# A nanobody at the surface of a MerR-type protein

Let's begin with the surface our nanobody covers, a patch of helices and loops that mixes charged and nonpolar side chains. It belongs to an HTH merR-type domain-containing protein from Pediococcus ethanolidurans.

Here is the target: MKIKDAAKLIGIPTETIYYYERAGIIPKVGRDKSGYRDYQTSDLNWLFMVKRFRQTGFSVASIKRFTDMLVSPEDHREEEKQFLNNQLAEVDQKIIALQESKAMLKYKIETFDYHLGLANDKEHPTPEKMWENPNFNLD

And here is the starting binder: QVQLAESGGGLVQPGGSLRLSCSASGGDFSRLRLGWYRQAPGKQRELVASIYGGGDDKTNYADSVKGRFTISRDNVEKRVYLEMNNLKPEDTAVYYCNARDLFWDYWGQGTQVTVSS

Backbone model:
């Protein structure tokens, strides 16, 4: 498929796809008889992986190092596995932080009308110490 | 899904030559990182020769085979070759074809190469 179709399918702007190839974040893309890039399933899988890693906060430099290991004539399988394990641990930490934020938002929404009602009735309870709530502090 | 099959192994005298062939089916062959590995009895599988993925002709060889072995690919016939010249007894092993695409490694069943007088 051509770059417009690849961009639409994967959800990456065409200029970003060109940049990924130039920067070596994905391997060089094959060309058709007319000299246009022809994106195959392998190219689309590479683009999809890069999209997901970028969305989770992986740096362009980290993804390039990983791509360089994957396409290298040398065997880097142990280093690749270590890279993936380290990135998974970083993603798990972000999930925990988001779960903590979600719990706090749910609490604020659930108690919104109650706290608003207290202000309207001129009641002023002692503010709770949210940092001590175990639902907002997951390990 | 890539499927690989090796051929061309056999018995050869020291100093002789063999040409291994690996046929591939499925996948996008022209963009695969391709390699030959070997495993002697009681030893770990080791990289012998490889070709960079994505259509470049960059290659790598184990020090023990440099100048004697040549890896090549034919994208039309979907084959990878290993030309082995000046064979030595220490080259005796099962030779495996490998193809790699992103997270996927594909292996053939292996072909025996025996170098003996």
């Amino acid at each position: 498929m051509k770059i417009k179709d690849a961009a639409k399918l994967i959800g990456i702007p065409t200029e970003t796809i060109y940049y990924y190839e130039r920067a070596g974040i994905i391997p060089k893309v094959g060309r058709d008889k007319s000299g246009y890039r022809d994106y195959q399933t392998s190219d689309l899988n590479w683009l999809f992986m890069v999209k997901r890693f970028r969305q989770t906060g992986f740096s362009v430099a980290s993804i390039k190092r990983f791509t360089d290991m994957l396409v290298s004539p040398e065997d880097h399988r142990e280093e690749e596995k270590q890279f993936l394990n380290n990135q998974l641990a970083e993603v798990d930490q972000k999930i925990i932080a988001l779960q903590e934020s979600k719990a706090m938002l749910k609490y604020k929404i659930e108690t919104f009308d109650y706290h608003l009602g207290l202000a309207n009735d001129k009641e002023h309870p002692t503010p709770e110490k949210m940092w001590e709530n175990p639902n907002f502090n997951l390990d | 899904q890539v499927q690989l099959a090796e051929s061309g192994g056999g018995l050869v005298q020291p100093g002789g030559s063999l040409r291994l062939s690996c046929s591939a089916s499925g996948g996008d062959f022209s963009r695969l990182r391709l390699g030959w590995y070997r495993q002697a009895p009681g030893k770990q599988r080791e990289l012998v020769a490889s070709i960079y993925g994505g259509g470049d002709d960059k290659t790598n060889y184990a020090d023990s085979v440099k100048g004697r072995f040549t890896i090549s690919r034919d994208n039309v016939e979907k084959r990878v070759y290993l030309e082995m010249n000046n064979l030595k007894p220490e080259d005796t092993a099962v030779y495996y074809c490998n193809a790699r695409d992103l997270f996927w490694d594909y292996w053939g069943q292996g072909t025996q190469v025996t170098v003996s007088s």

Every structure and binding effect we discuss is computed, and none is measured. Numbering runs sequentially along each chain, without an antibody scheme.

At the outset, the binder's CDR3 lies against the target's helices, CDR2 and the framework meet the loop around target P73, and CDR1 reaches both. Each round alters the best design so far, which I call the reference.

## Round 1

Bearing Y to E at position 52 and D to R at position 105, the binder is predicted to bind less strongly. In the reference, Y52 rests on target V71 and P73, and D105 forms a salt bridge with target R77. The variant cannot be placed reliably, so we can only suspect lost packing, repulsion between arginines, or both.

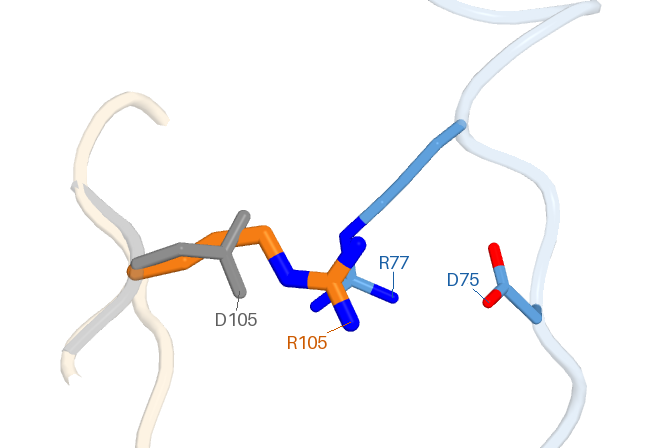
D to R at position 105, overlaid on the earlier pose, with the old side chain gray, the new one orange, and target D75 and R77 blue. Dashes in these pictures mark polar contacts in a single prediction; some don't hold up in repeat predictions, and the text doesn't count them.

## Round 2

Relative to the reference, S to G at position 50 makes a better predicted binder, and we carry it forward. This CDR2 serine packs against target P73 and hydrogen-bonds to its backbone, whereas glycine hardly touches it. However, binder R33 gains packing on target V71, and binder L47 on target E74 and D75. Removing a side chain may let the whole loop settle better.

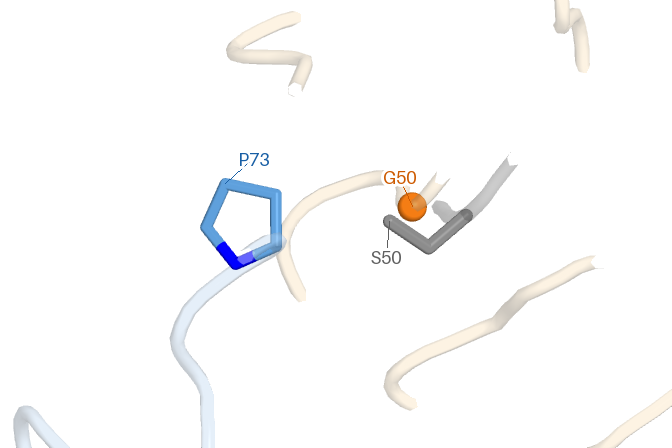
S to G at position 50, beside target P73.

## Round 3

We assess R to K at position 100, in CDR3, and the modelled binder underperforms the reference. Lysine keeps the salt bridge to target E80 but loses arginine's packing on target R77, and binder Y37 loses its hydrogen bonds to target D75 and R77. A few new contacts elsewhere apparently don't compensate, so charge alone seems insufficient here.

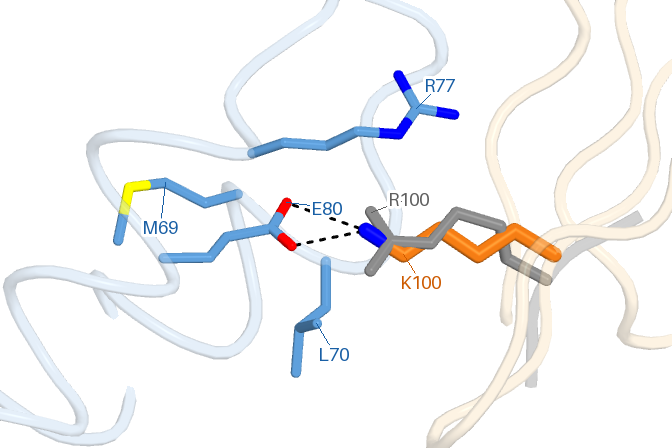
R to K at position 100, with target R77 and E80.

## Round 4

Next come R to K at position 33, D to V at position 101 and D to E at position 105, and the computed effect is favorable for binding. K33 keeps the hydrogen bonds to the target backbone at S72 and E74 without crowding the positive charge of target R77. V101 gives up a hydrogen bond to target S42, while E105 preserves the bridge to R77. Reduced repulsion is plausible, but we cannot separate the three changes. All enter the reference.

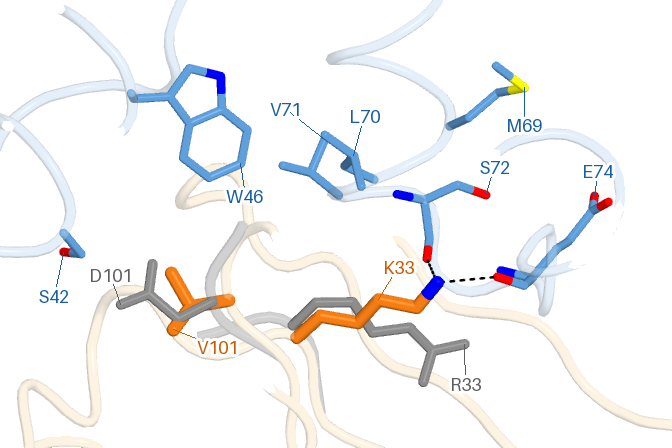
R to K at position 33 and D to V at position 101, with target S42, W46, S72 and E74.

## Round 5

A quick look at G to N at position 54, R to F at position 100 and F to L at position 103: together they seem to hurt predicted binding. N54 only grazes the target, as glycine does. F100 trades the salt bridge with target E80 for packing on L70, and L103 leaves target M49, F66 and L84 for L70 and E80. Either CDR3 loss could matter.

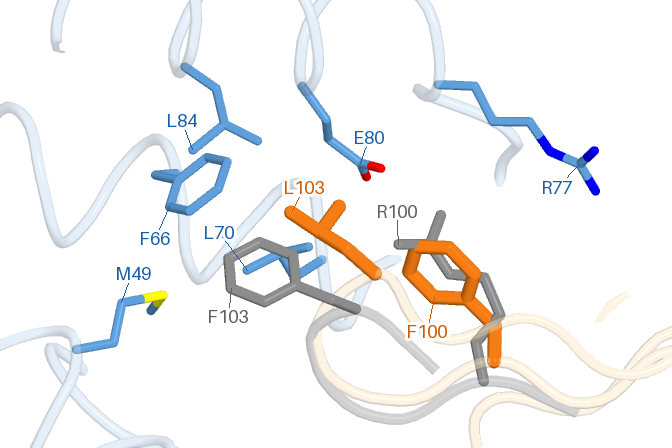
F to L at position 103 and R to F at position 100, with target M49, F66, E80 and L84.

## Round 6

There is reason to expect that G to V at position 50, R to L at position 100 and E to K at position 105 make binding far weaker. No trustworthy pose emerges, so we reason from the reference. The changes remove the partners of target E80 and R77, and valine may crowd target P73.

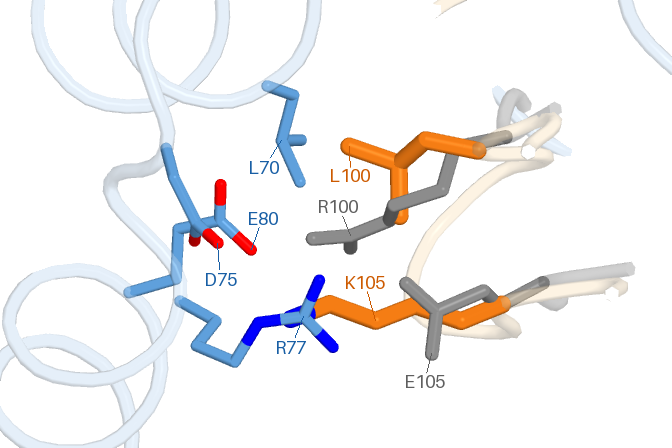
R to L at position 100 and E to K at position 105, overlaid on the earlier pose near target R77 and E80.

## Round 7

Bearing Y to I at position 52, T to R at position 59 and L to I at position 102, the binder has about the same predicted strength. I52 still covers target V71 and P73, though not S72, and position 59 stays peripheral. I102 loses target M49 but holds N45 and W46. Enough nonpolar packing apparently survives, and the reference stands.

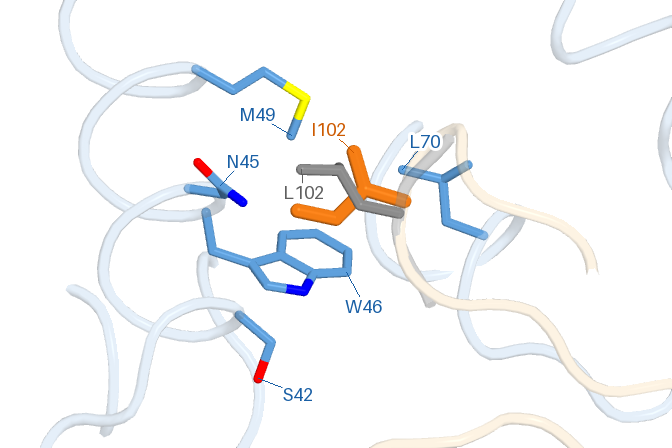
L to I at position 102, with target N45, W46 and M49.

## Round 8

Relative to the reference, R to S at position 31, V to F at position 101 and E to W at position 105 make a poorer predicted binder. In CDR1, serine loses arginine's salt bridge to target D43 and its hydrogen bond to the D38 backbone. W105 leans on target R77 but cannot pair with its charge. F101 adds packing on target S42, N45 and W46, which seemingly cannot repay these losses.

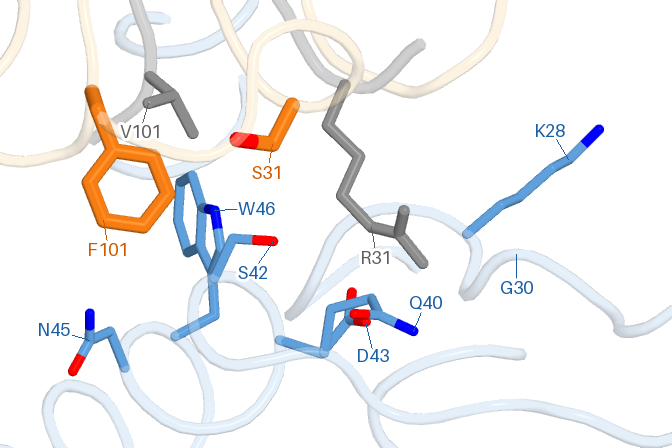
R to S at position 31 and V to F at position 101, with target S42, D43, N45 and W46.

## Round 9

For G to M at position 54 and D to V at position 57, both in CDR2, the computed effect is favorable. Where glycine only brushes the surface, methionine packs against target K28 and G30. Binder K33 also gains a hydrogen bond to the target's L70 backbone, although binder G53 loses one to target V71. Position 57 makes no lasting contact either way. It is tempting to credit methionine, but neither change is tried alone, and we keep both.

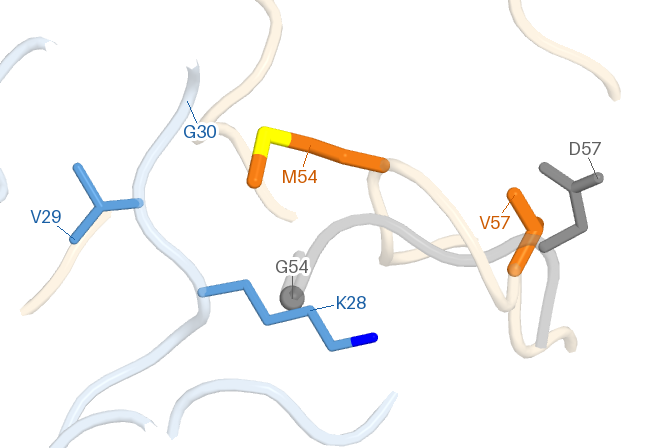
G to M at position 54 and D to V at position 57, with the old binder overlaid on the new pose and target K28, V29 and G30 drawn.

## Round 10

We assess L to F at position 102, and the binder is predicted to underperform the reference. Both side chains lie against target N45, W46 and M49, so the contacts don't explain the difference.

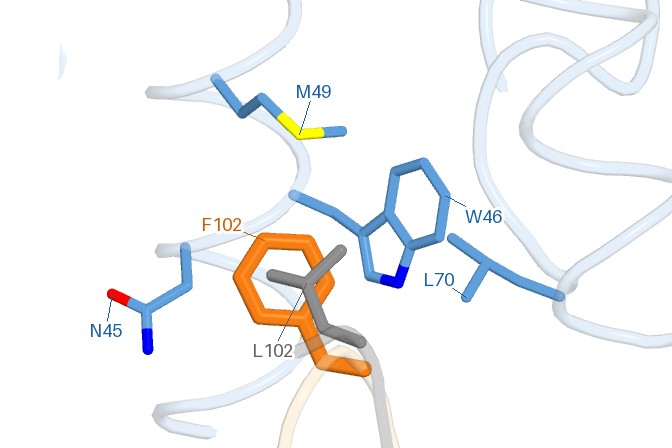
L to F at position 102, with target N45, W46 and M49.

## Round 11

Briefly, K to R at position 33 with L to F at position 102 seems to hurt modelled binding. F102 again keeps leucine's neighbors. R33 holds the target backbone at S72 and E74, but loses the bond to L70 and the packing on V71 and S72. Since F102 is unfavorable alone, arginine's share is uncertain.

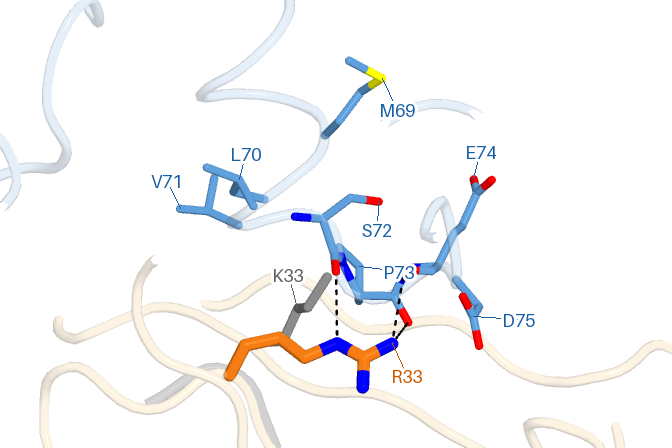
K to R at position 33, with target L70, V71, S72 and E74.

## Round 12

We can expect R to Q at position 31, K to Y at position 58 and F to W at position 103 to weaken binding. Q31 exchanges target D43 and D38 for a hydrogen bond to the K28 backbone. Y58 rests on target P73, as lysine does. W103 keeps target M49 but loses F66 and L84, suggesting that the larger ring fits this nonpolar patch poorly.

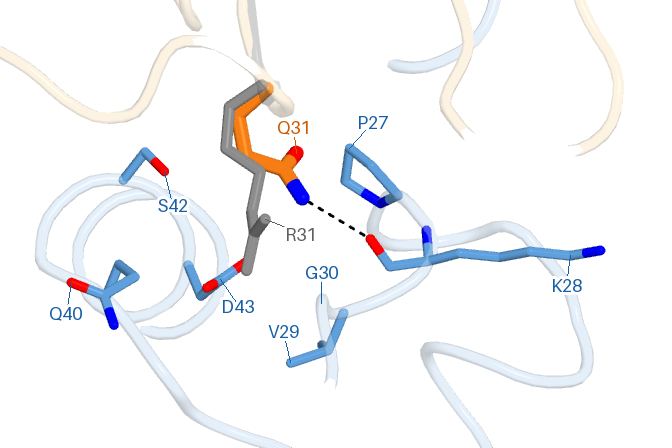
R to Q at position 31, with target K28 and D43.

## Round 13

Bearing D to K at position 56, the binder binds with essentially unchanged predicted strength. This CDR2 aspartate scarcely reaches target K28, and lysine finds no steady partner, which may be why reversing the charge matters so little. We keep the reference.

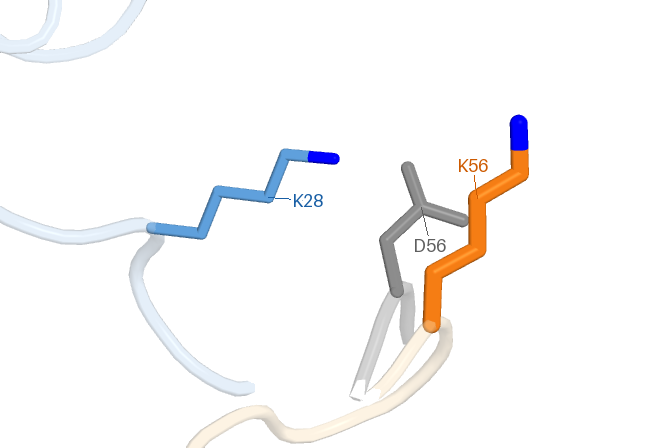
D to K at position 56, with target K28.

## Round 14

Relative to the reference, G to S at position 50 and D to G at position 56 give a poorer predicted binder. G56 has no stable target contact. Serine regains its hold on target P73, but binder K33, Y37 and L47 lose contacts with target V71, D75 and E74, respectively. This echoes round 2: a local hydrogen bond may come at the expense of the wider fit.

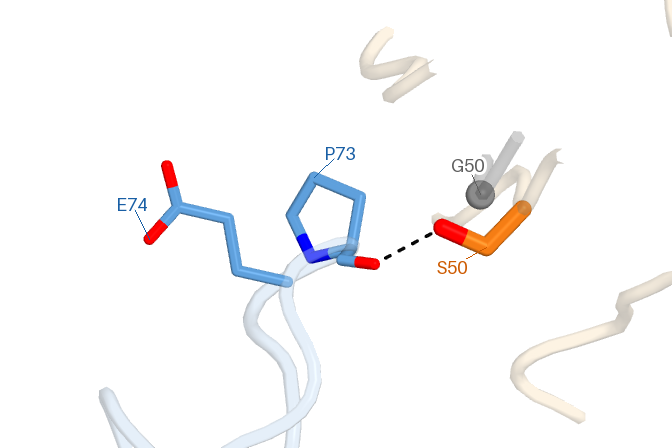
G to S at position 50, with target P73 and E74.

## Round 15

We assess L to Y at position 102 and F to Y at position 103, and the modelled binder falls short of the reference. Y102 shifts away from target N45 and M49 and hydrogen-bonds to D43. Y103 retains target M49 but loses F66 and L84. The hydroxyl groups may be ill suited to these largely nonpolar sites.

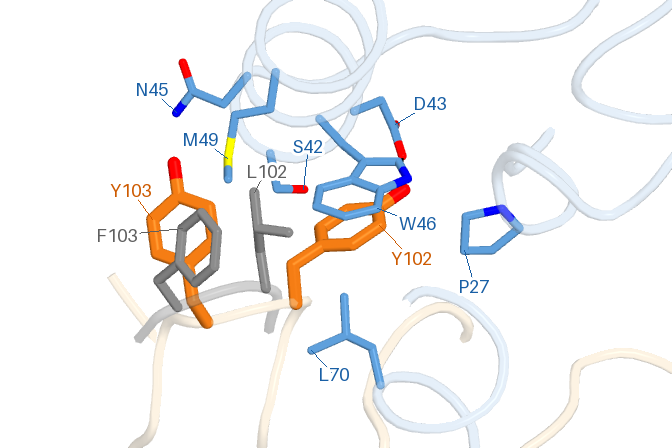
L to Y at position 102 and F to Y at position 103, with target D43, N45, W46 and M49.

## What this target wants

The best design overall is the reference from round 9, which accumulates K33, G50, M54, V57, V101 and E105. It is predicted to bind far better than the start, with moderate confidence in its modelled interface.

Here is its sequence: QVQLAESGGGLVQPGGSLRLSCSASGGDFSRLKLGWYRQAPGKQRELVAGIYGMGDVKTNYADSVKGRFTISRDNVEKRVYLEMNNLKPEDTAVYYCNARVLFWEYWGQGTQVTVSS

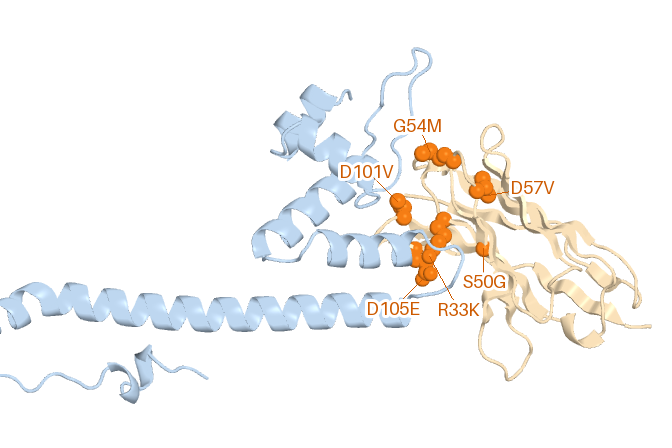
The whole final complex, with the target pale blue, the binder pale orange, and side chains that differ from the start as orange spheres.

So what should we take away? The predictions favor complementary charges: binder R31 against target D43, binder R100 against target E80, and an acid at position 105 against target R77. They also favor L102 on target N45, W46 and M49, with isoleucine apparently tolerated, and F103 on target M49, F66 and L84.

Around target P73, they favor leaving room with G50, while binder K33 and Y37 supply hydrogen bonds and L47 supplies packing. Binder M54 extends the interface to target K28 and G30, though the evidence for it, as for K33, comes only from combined changes.

What they disfavor is serine at position 50, lysine at position 100 and an aromatic ring at position 102, along with every combination tried that replaces F103 or gives up a salt bridge.